# Fitting a nanobody to a mixed surface on a RelE/StbE toxin

How can one binder satisfy charged groups and exposed hydrocarbon side by side? That was the problem on this RelE/StbE family addiction module toxin from Pseudomonadota, where a helix carrying both acidic and basic residues lay beside a hydrophobic patch. Covering such a patch releases water favorably, but covering a charge costs energy unless it finds a partner.

Target: MKRLQWDDRALADLEDIATYLAADSPNAARRVVGDIRAVALLLETSPLFGRKTSKPLVRKLVLFRRPYILTYAVEGDEVRILSVIHQRRNRH

Starting nanobody: EVQLVESGGGVVQPGGSLRLSCVASRILDEYHPLAWYRQTPGNQRDWLATIVSSDVLFYADSVKGRFTVSRDNAKNTVYLQMNSLRPEDTALYYCRDEKNLYWGQGTLVTVSS

The two are predicted to dock like this:
Amino acid sequence: MKRLQWDDRALADLEDIATYLAADSPNAARRVVGDIRAVALLLETSPLFGRKTSKPLVRKLVLFRRPYILTYAVEGDEVRILSVIHQRRNRH
Amino acid sequence: EVQLVESGGGVVQPGGSLRLSCVASRILDEYHPLAWYRQTPGNQRDWLATIVSSDVLFYADSVKGRFTVSRDNAKNTVYLQMNSLRPEDTALYYCRDEKNLYWGQGTLVTVSS
Repeated sequence: MKRLQWDDRALADLEDIATYLAADSPNAARRVVGDIRAVALLLETSPLFGRKTSKPLVRKLVLFRRPYILTYAVEGDEVRILSVIHQRRNRH
Repeated sequence: EVQLVESGGGVVQPGGSLRLSCVASRILDEYHPLAWYRQTPGNQRDWLATIVSSDVLFYADSVKGRFTVSRDNAKNTVYLQMNSLRPEDTALYYCRDEKNLYWGQGTLVTVSS
């Protein structure tokens, strides 16, 4: 079982997502943030769920529907959430 | 403390369908991750699918397109819909609480003529 950590960047990303969605629907914002937090907690027991990337130890996990991409590193006994990005924002 | 009870197993012909149920003994929040596994004699339990919420689902490649996991939070139940069943799907099917790592007792699925 790995220990879950959040980079400051990832926490800021999560707050940005919540603020953006809440402008139209507070309920949708709450649900999406809840989904992201729950997936991050699942990575403590299932750190290999995400797809490998070209960077060592770094994985990506695509969250459906409005594709948010959760990027994380598995290092020793830690899973560290690096960022949470909507796919349209991070083209290229 | 949390008990998981699987049901819905049985005997079905190849090409048939079954729906398995997993009922938790107490109310779990809507983001409580539950998963389905299966086991054949002499082998390790194979992961099949995980549901984190109604909108966040993961599937093993071996069952993608044939099996669907879903959740009814009002009934505290997770389902596994199995379509296009094959003899190699014959196994004991388990539900697992992926947060607390508790197993159900399993329900037997037999696919044969």

No experiments were involved, so every structure and binding effect here is a computational prediction. Each round made swaps in the best nanobody so far, called the template. Numbering runs sequentially along each chain and follows no antibody scheme.

## CDR2 and the hydrophobic patch

Round 1 changed leucine 57 to glutamine, which left the predicted hold on the target tighter than the starting template's. The leucine had rested against target Phe64, whereas the glutamine only grazed Phe64 and Arg65. Contacts alone did not explain the gain, though a polar side chain may suit this edge of the interface. Gln57 joined the template.

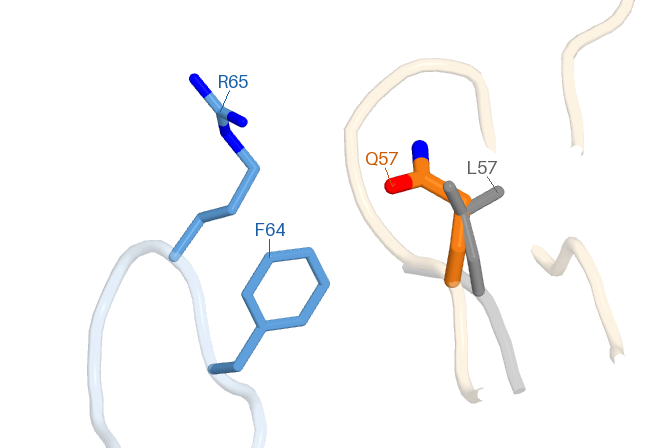
Leucine 57 to glutamine beside target Phe64 and Arg65, with the old side chain gray, the new one orange and target residues blue. In every panel, a dashed line is a polar contact in that particular model; the text follows the consensus of the predictions, so the two can differ.

Round 2 paired phenylalanine 58 to valine with glutamate 98 to leucine in CDR3, and predicted affinity fell relative to the template. Phe58 had spanned target Val39, Phe49 and Leu61; valine reached only Leu61. Leu98 traded a hydrogen bond to the backbone of target Thr45 for packing on Leu42 and Phe49. New contacts elsewhere with target Asp35 and Phe64 did not rescue the pair, and either swap could have been responsible.

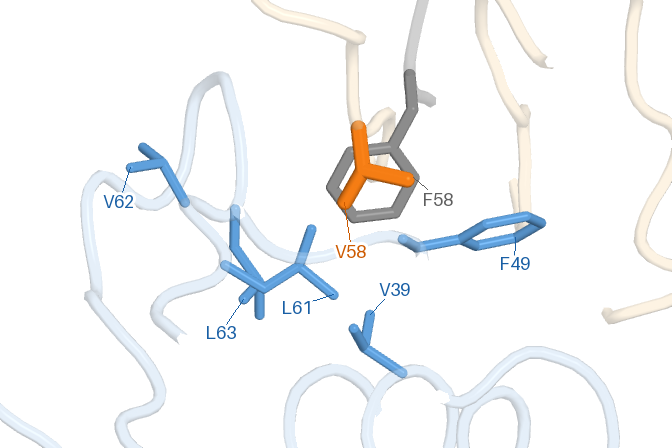
Phenylalanine 58 to valine near target Val39, Phe49 and Leu61.

With serine 54 to alanine and phenylalanine 58 to serine in round 3, modelled binding came out much weaker. The complex had no reliable pose from which to read contacts. Since Ser54 had made no lasting contact with the target, the missing ring was the likelier cause, although this round could not separate them.

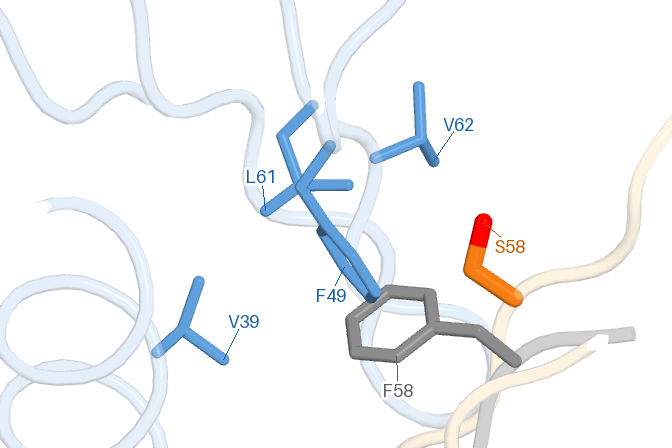
Phenylalanine 58 to serine near target Val39, Phe49 and Leu61.

Round 4, glutamine 57 to phenylalanine plus phenylalanine 58 to tyrosine, left the predicted hold about as it was. Phe57 lay against target Arg65. Tyr58 kept target Phe49 and Leu61, gave up Val39 and hydrogen bonded to the backbone of Val62. Another aromatic ring seemed acceptable at 58, at least in this pairing, but neither swap was kept.

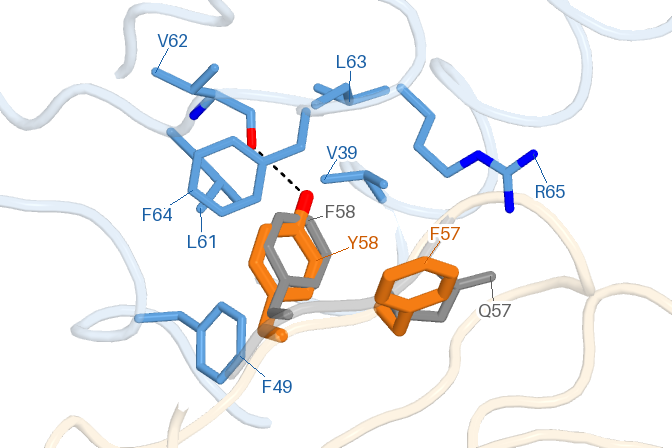
Glutamine 57 to phenylalanine and phenylalanine 58 to tyrosine near target Phe49, Leu61, Val62 and Arg65.

For valine 56 to proline in round 5, computed affinity dropped. Valine had touched target Asp35, and proline touched both Asp35 and Val39, so lost packing was not the explanation. Proline restricts the backbone and removes an amide hydrogen, which may have disturbed CDR2.

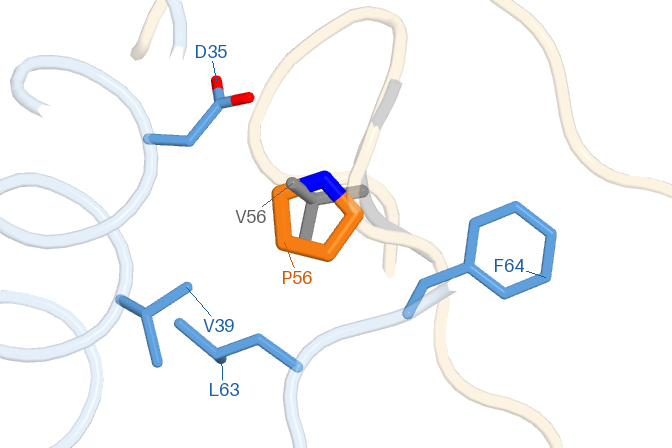
Valine 56 to proline beside target Asp35 and Val39.

## CDR1 and the target helix

With proline 33 to phenylalanine and serine 53 to proline in round 6, predicted binding was far weaker. Pro33 had sat on target Leu42, while Ser53 in CDR2 had hydrogen bonded to target Asp35. The variant could not be placed with confidence. Crowding by the ring, removal of the hydroxyl and altered loop shapes were all plausible causes.

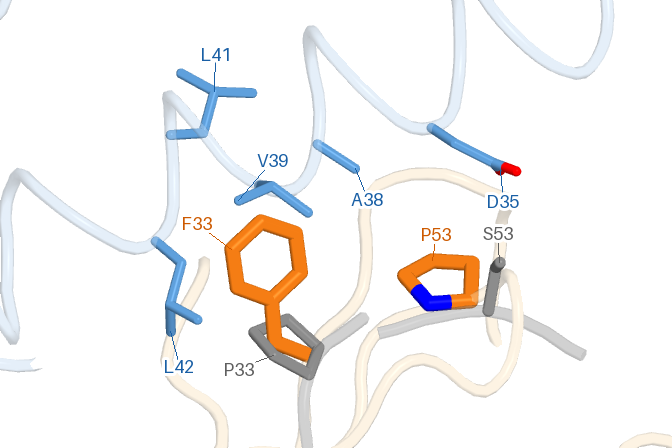
Proline 33 to phenylalanine and serine 53 to proline near target Asp35, Ala38 and Leu42.

Round 7 changed tyrosine 31 to asparagine and left the modelled hold essentially unchanged. The tyrosine had covered target Gly34, Asp35 and Ala38. Asparagine kept Ala38 and hydrogen bonded to the backbone of Gly34, while CDR2 picked up contacts with target Leu63 and Phe64. These gains may have offset the smaller side chain. The template kept its tyrosine.

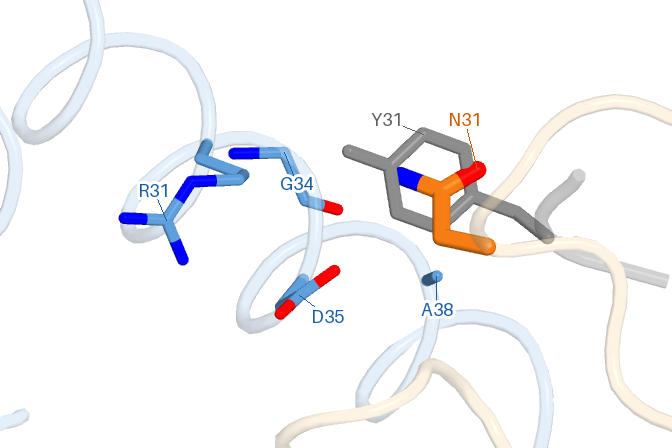
Tyrosine 31 to asparagine against target Gly34, Asp35 and Ala38.

Round 8 combined proline 33 to tryptophan with aspartate 55 to threonine, and predicted affinity fell sharply. No dependable pose emerged. Binder Asp55 had been close to the like charge of target Asp35, so neutralizing it might have been expected to help. Any such benefit could have been swamped by forcing tryptophan into the space that proline occupied against target Leu42.

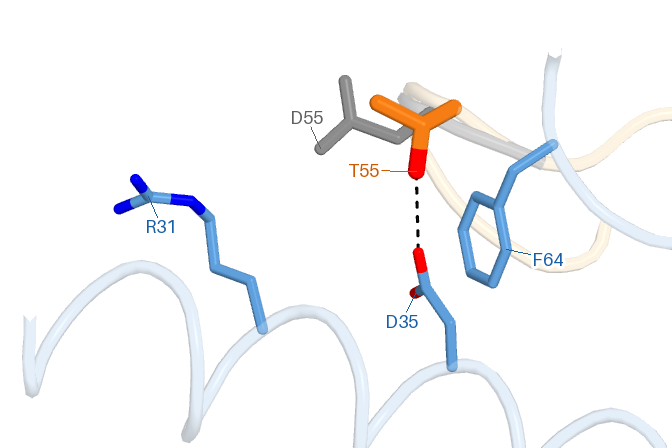
Aspartate 55 to threonine near target Arg31, Asp35 and Phe64.

With tyrosine 31 to valine in round 9, computed binding came out weaker than the template's. Valine only skimmed target Gly34, Asp35 and Ala38. Binder Val52 also lost target Ala38, and binder Glu98 lost its hydrogen bond to Thr45, though it gained packing on Leu42. Valine apparently offered neither the reach of tyrosine nor the hydrogen bonding of asparagine.

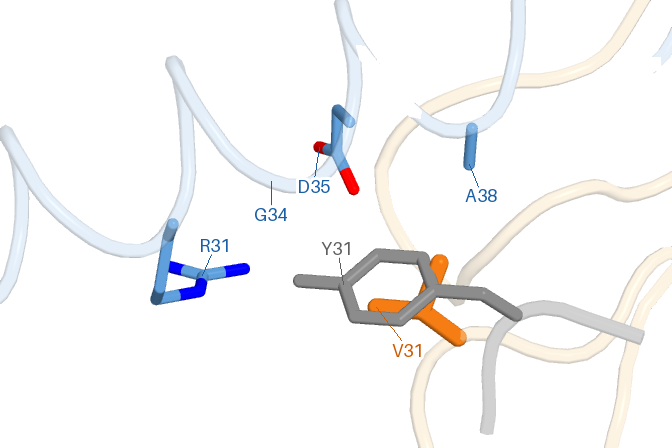
Tyrosine 31 to valine against target Gly34, Asp35 and Ala38.

Round 10, tyrosine 31 to arginine, tightened the predicted hold. The arginine preserved the packing on target Gly34, Asp35 and Ala38, formed a salt bridge with Asp35, and hydrogen bonded to the backbone of the target's own Arg31. A long chain with a positive tip probably suited a helix presenting small residues beside an acid. Binder Phe58 also reached target Leu63, but it had done so with asparagine and valine at 31 too. The arginine was carried forward.

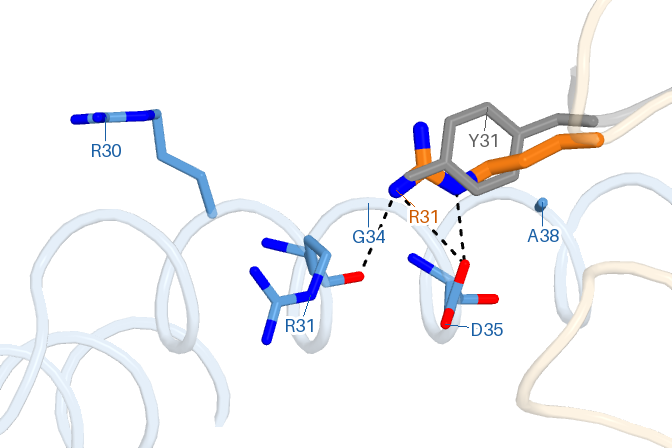
Tyrosine 31 to arginine against target Arg31, Gly34, Asp35 and Ala38.

## CDR2 between the helix and the strand

For phenylalanine 58 to methionine in round 11, modelled affinity fell a long way. Methionine retained target Val39 and Leu61 but lost Phe49 and Leu63. Neighboring binder residues gained contacts with target Leu63 and Phe64 without making up the difference. Hydrophobicity alone was evidently insufficient, suggesting that the ring's broad, rigid shape mattered.

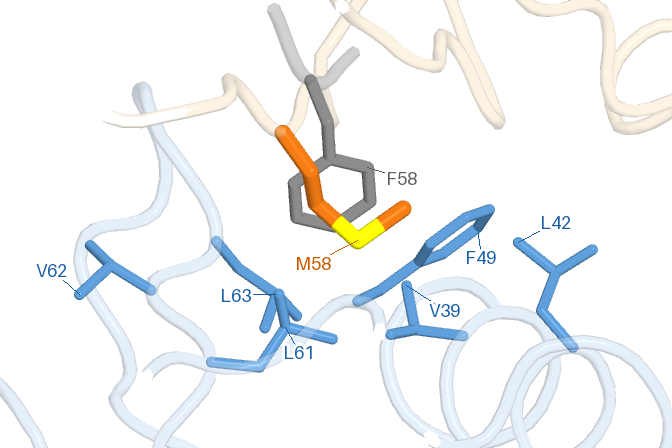
Phenylalanine 58 to methionine among target Val39, Phe49, Leu61 and Leu63.

With phenylalanine 58 to serine by itself in round 12, predicted binding was much weaker. Serine touched only target Phe49, abandoning Val39, Leu61 and Leu63. A small polar group presumably left the patch poorly covered, and this swap alone could have accounted for the result of round 3.

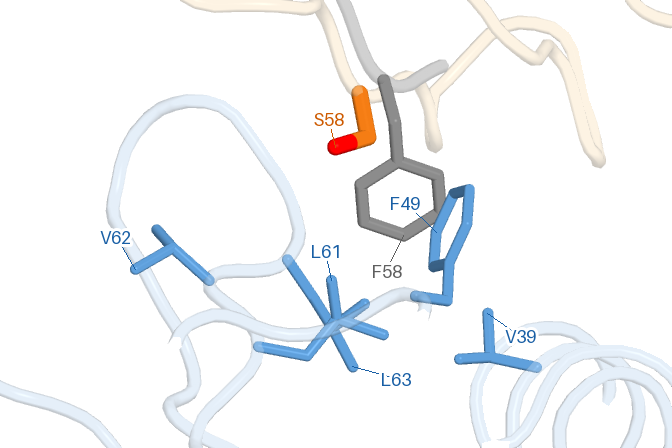
Phenylalanine 58 to serine among target Val39, Phe49, Leu61 and Leu63.

Round 13 changed valine 52 to methionine and left the computed hold far looser. Methionine kept valine's contacts with target Ala38 and Val39 and extended to Leu42. However, binder Ser53 lost its hydrogen bond to target Asp35, and binder Arg31 came off Ala38. Despite new contacts with target Ser46 and Phe64, the longer chain seemed to have wedged its neighbors away from the helix.

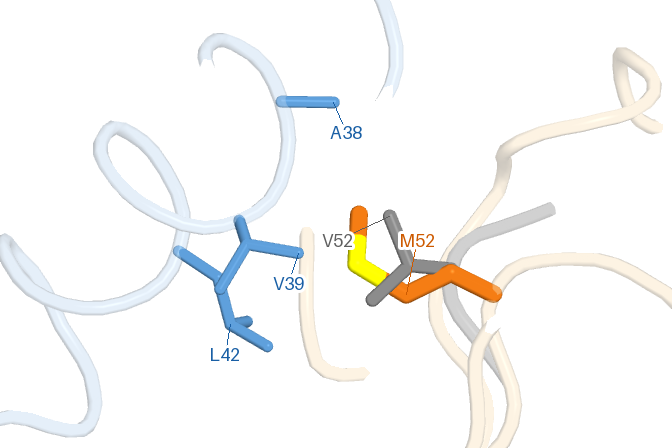
Valine 52 to methionine against target Ala38, Val39 and Leu42.

For serine 53 to histidine in round 14, predicted affinity declined. Histidine still hydrogen bonded to target Asp35 and added packing on target Arg31 and Asp35, while binder Asp55 was no longer near that acid. These apparently favorable changes did not explain the loss. Perhaps the compact serine made its bond with less strain.

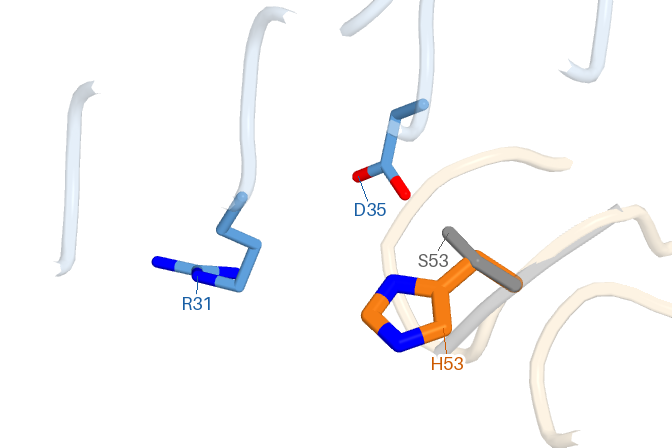
Serine 53 to histidine beside target Arg31 and Asp35.

With valine 56 to leucine and lysine 99 to arginine in round 15, modelled binding came out stronger. Val56 had by then been touching target Asp35 and Phe64. Leucine added Val39 and Leu63, linking helix to strand, while binder Val52 gave up Val39. In CDR3, arginine brushed target Thr45 just as lysine had. The contacts pointed toward leucine as the source of the gain, but neither swap was tested alone. Both entered the template.

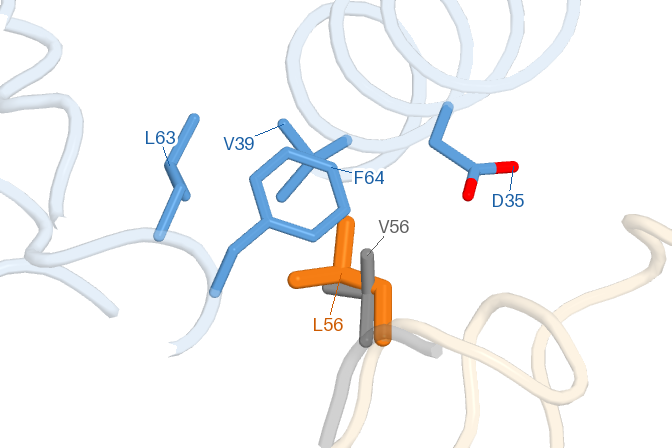
Valine 56 to leucine among target Asp35, Val39, Leu63 and Phe64.

## Nonpolar contacts and their charged rim

Round 16, proline 33 to lysine with threonine 50 to asparagine, left the predicted hold much looser. Pro33 had packed against target Leu42 and Thr50 against target Phe49, and the variant yielded no trustworthy arrangement. Both swaps brought more polar groups to nonpolar partners, a likely mismatch, though their separate effects remained unknown.

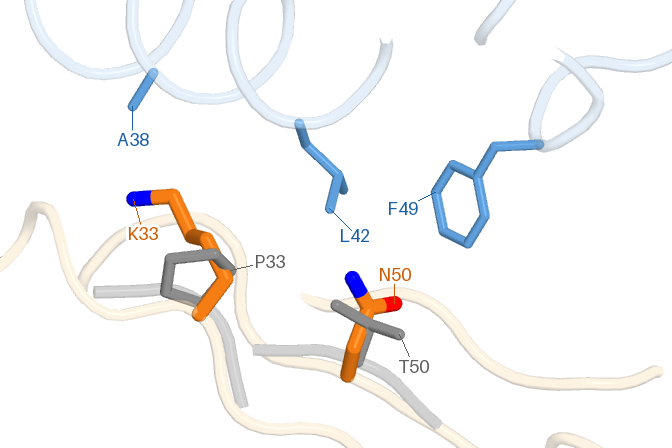
Proline 33 to lysine and threonine 50 to asparagine, laid onto the template's pose near target Leu42 and Phe49.

For serine 54 to glutamate in round 17, computed affinity stayed roughly level. Neither side chain made a persistent contact with the target, so the added charge probably remained in water. The template retained serine.

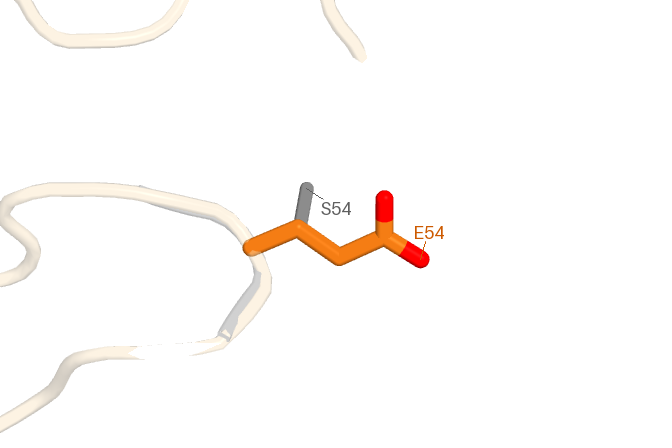
Serine 54 to glutamate, with no target residue close enough to be drawn.

With leucine 56 to aspartate in round 18, predicted binding came out far weaker, and no convincing pose was found. Leucine had nestled among target Asp35, Val39, Leu63 and Phe64. A carboxylate there would probably pay twice, by shedding water against hydrophobic residues and by approaching the negative charge of Asp35.

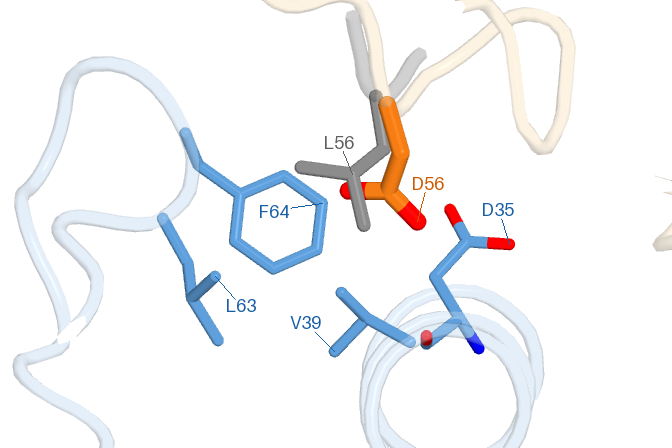
Leucine 56 to aspartate, laid onto the template's pose near target Asp35, Val39, Leu63 and Phe64.

Round 19 returned arginine 31 to tyrosine, which loosened the modelled hold. Tyrosine still covered target Gly34, Asp35 and Ala38, but the salt bridge and backbone hydrogen bond disappeared, as did binder Thr50's contact with target Phe49. This agreed with round 10 and suggested that arginine's advantage lay in its polar interactions.

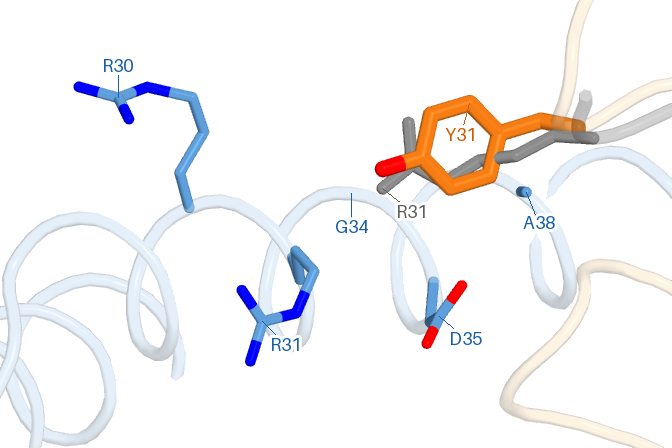
Arginine 31 to tyrosine against target Arg31, Gly34, Asp35 and Ala38.

## The whole interface

The best design was the template from round 15, carrying Arg31, Leu56, Gln57 and Arg99. It had a confidently modelled interface and was predicted to bind far better than the starting nanobody.

Final nanobody: EVQLVESGGGVVQPGGSLRLSCVASRILDERHPLAWYRQTPGNQRDWLATIVSSDLQFYADSVKGRFTVSRDNAKNTVYLQMNSLRPEDTALYYCRDERNLYWGQGTLVTVSS

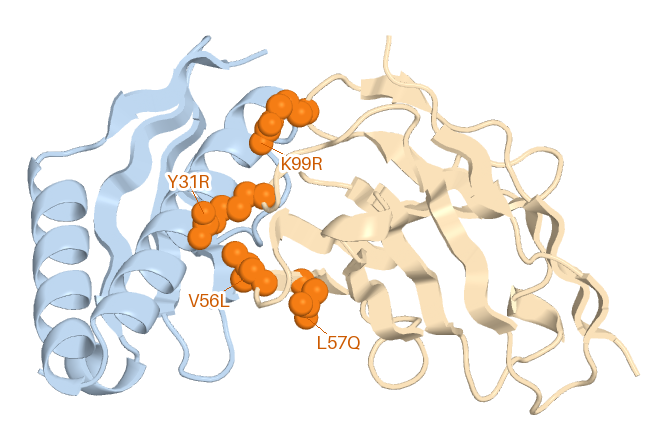
The final complex, with the target pale blue, the binder pale orange and side chains that differ from the start as orange spheres.

On the hydrophobic side of this target, the predictions favored an aromatic ring at binder position 58, with phenylalanine spanning target Val39, Phe49, Leu61 and Leu63. Beside it they favored a branched hydrophobic residue at 56, with leucine introduced only alongside Arg99. Binder Trp47 and Thr50 also covered target Phe49, while Glu98 and Leu101 met target Thr45. Along the helix, the preference was for arginine at 31 to pair with target Asp35, serine at 53 to hydrogen bond to the same acid, and a compact valine at 52 over Ala38. At the margins, glutamine did better than leucine at 57, and 54 tolerated a charge.

The predictions argued against methionine or serine at 58, proline or aspartate at 56, valine at 31, and extra bulk at 52 or 53. Keeping binder Pro33 on target Leu42 looked prudent, since every variant replacing it fared far worse, although each also carried a second swap.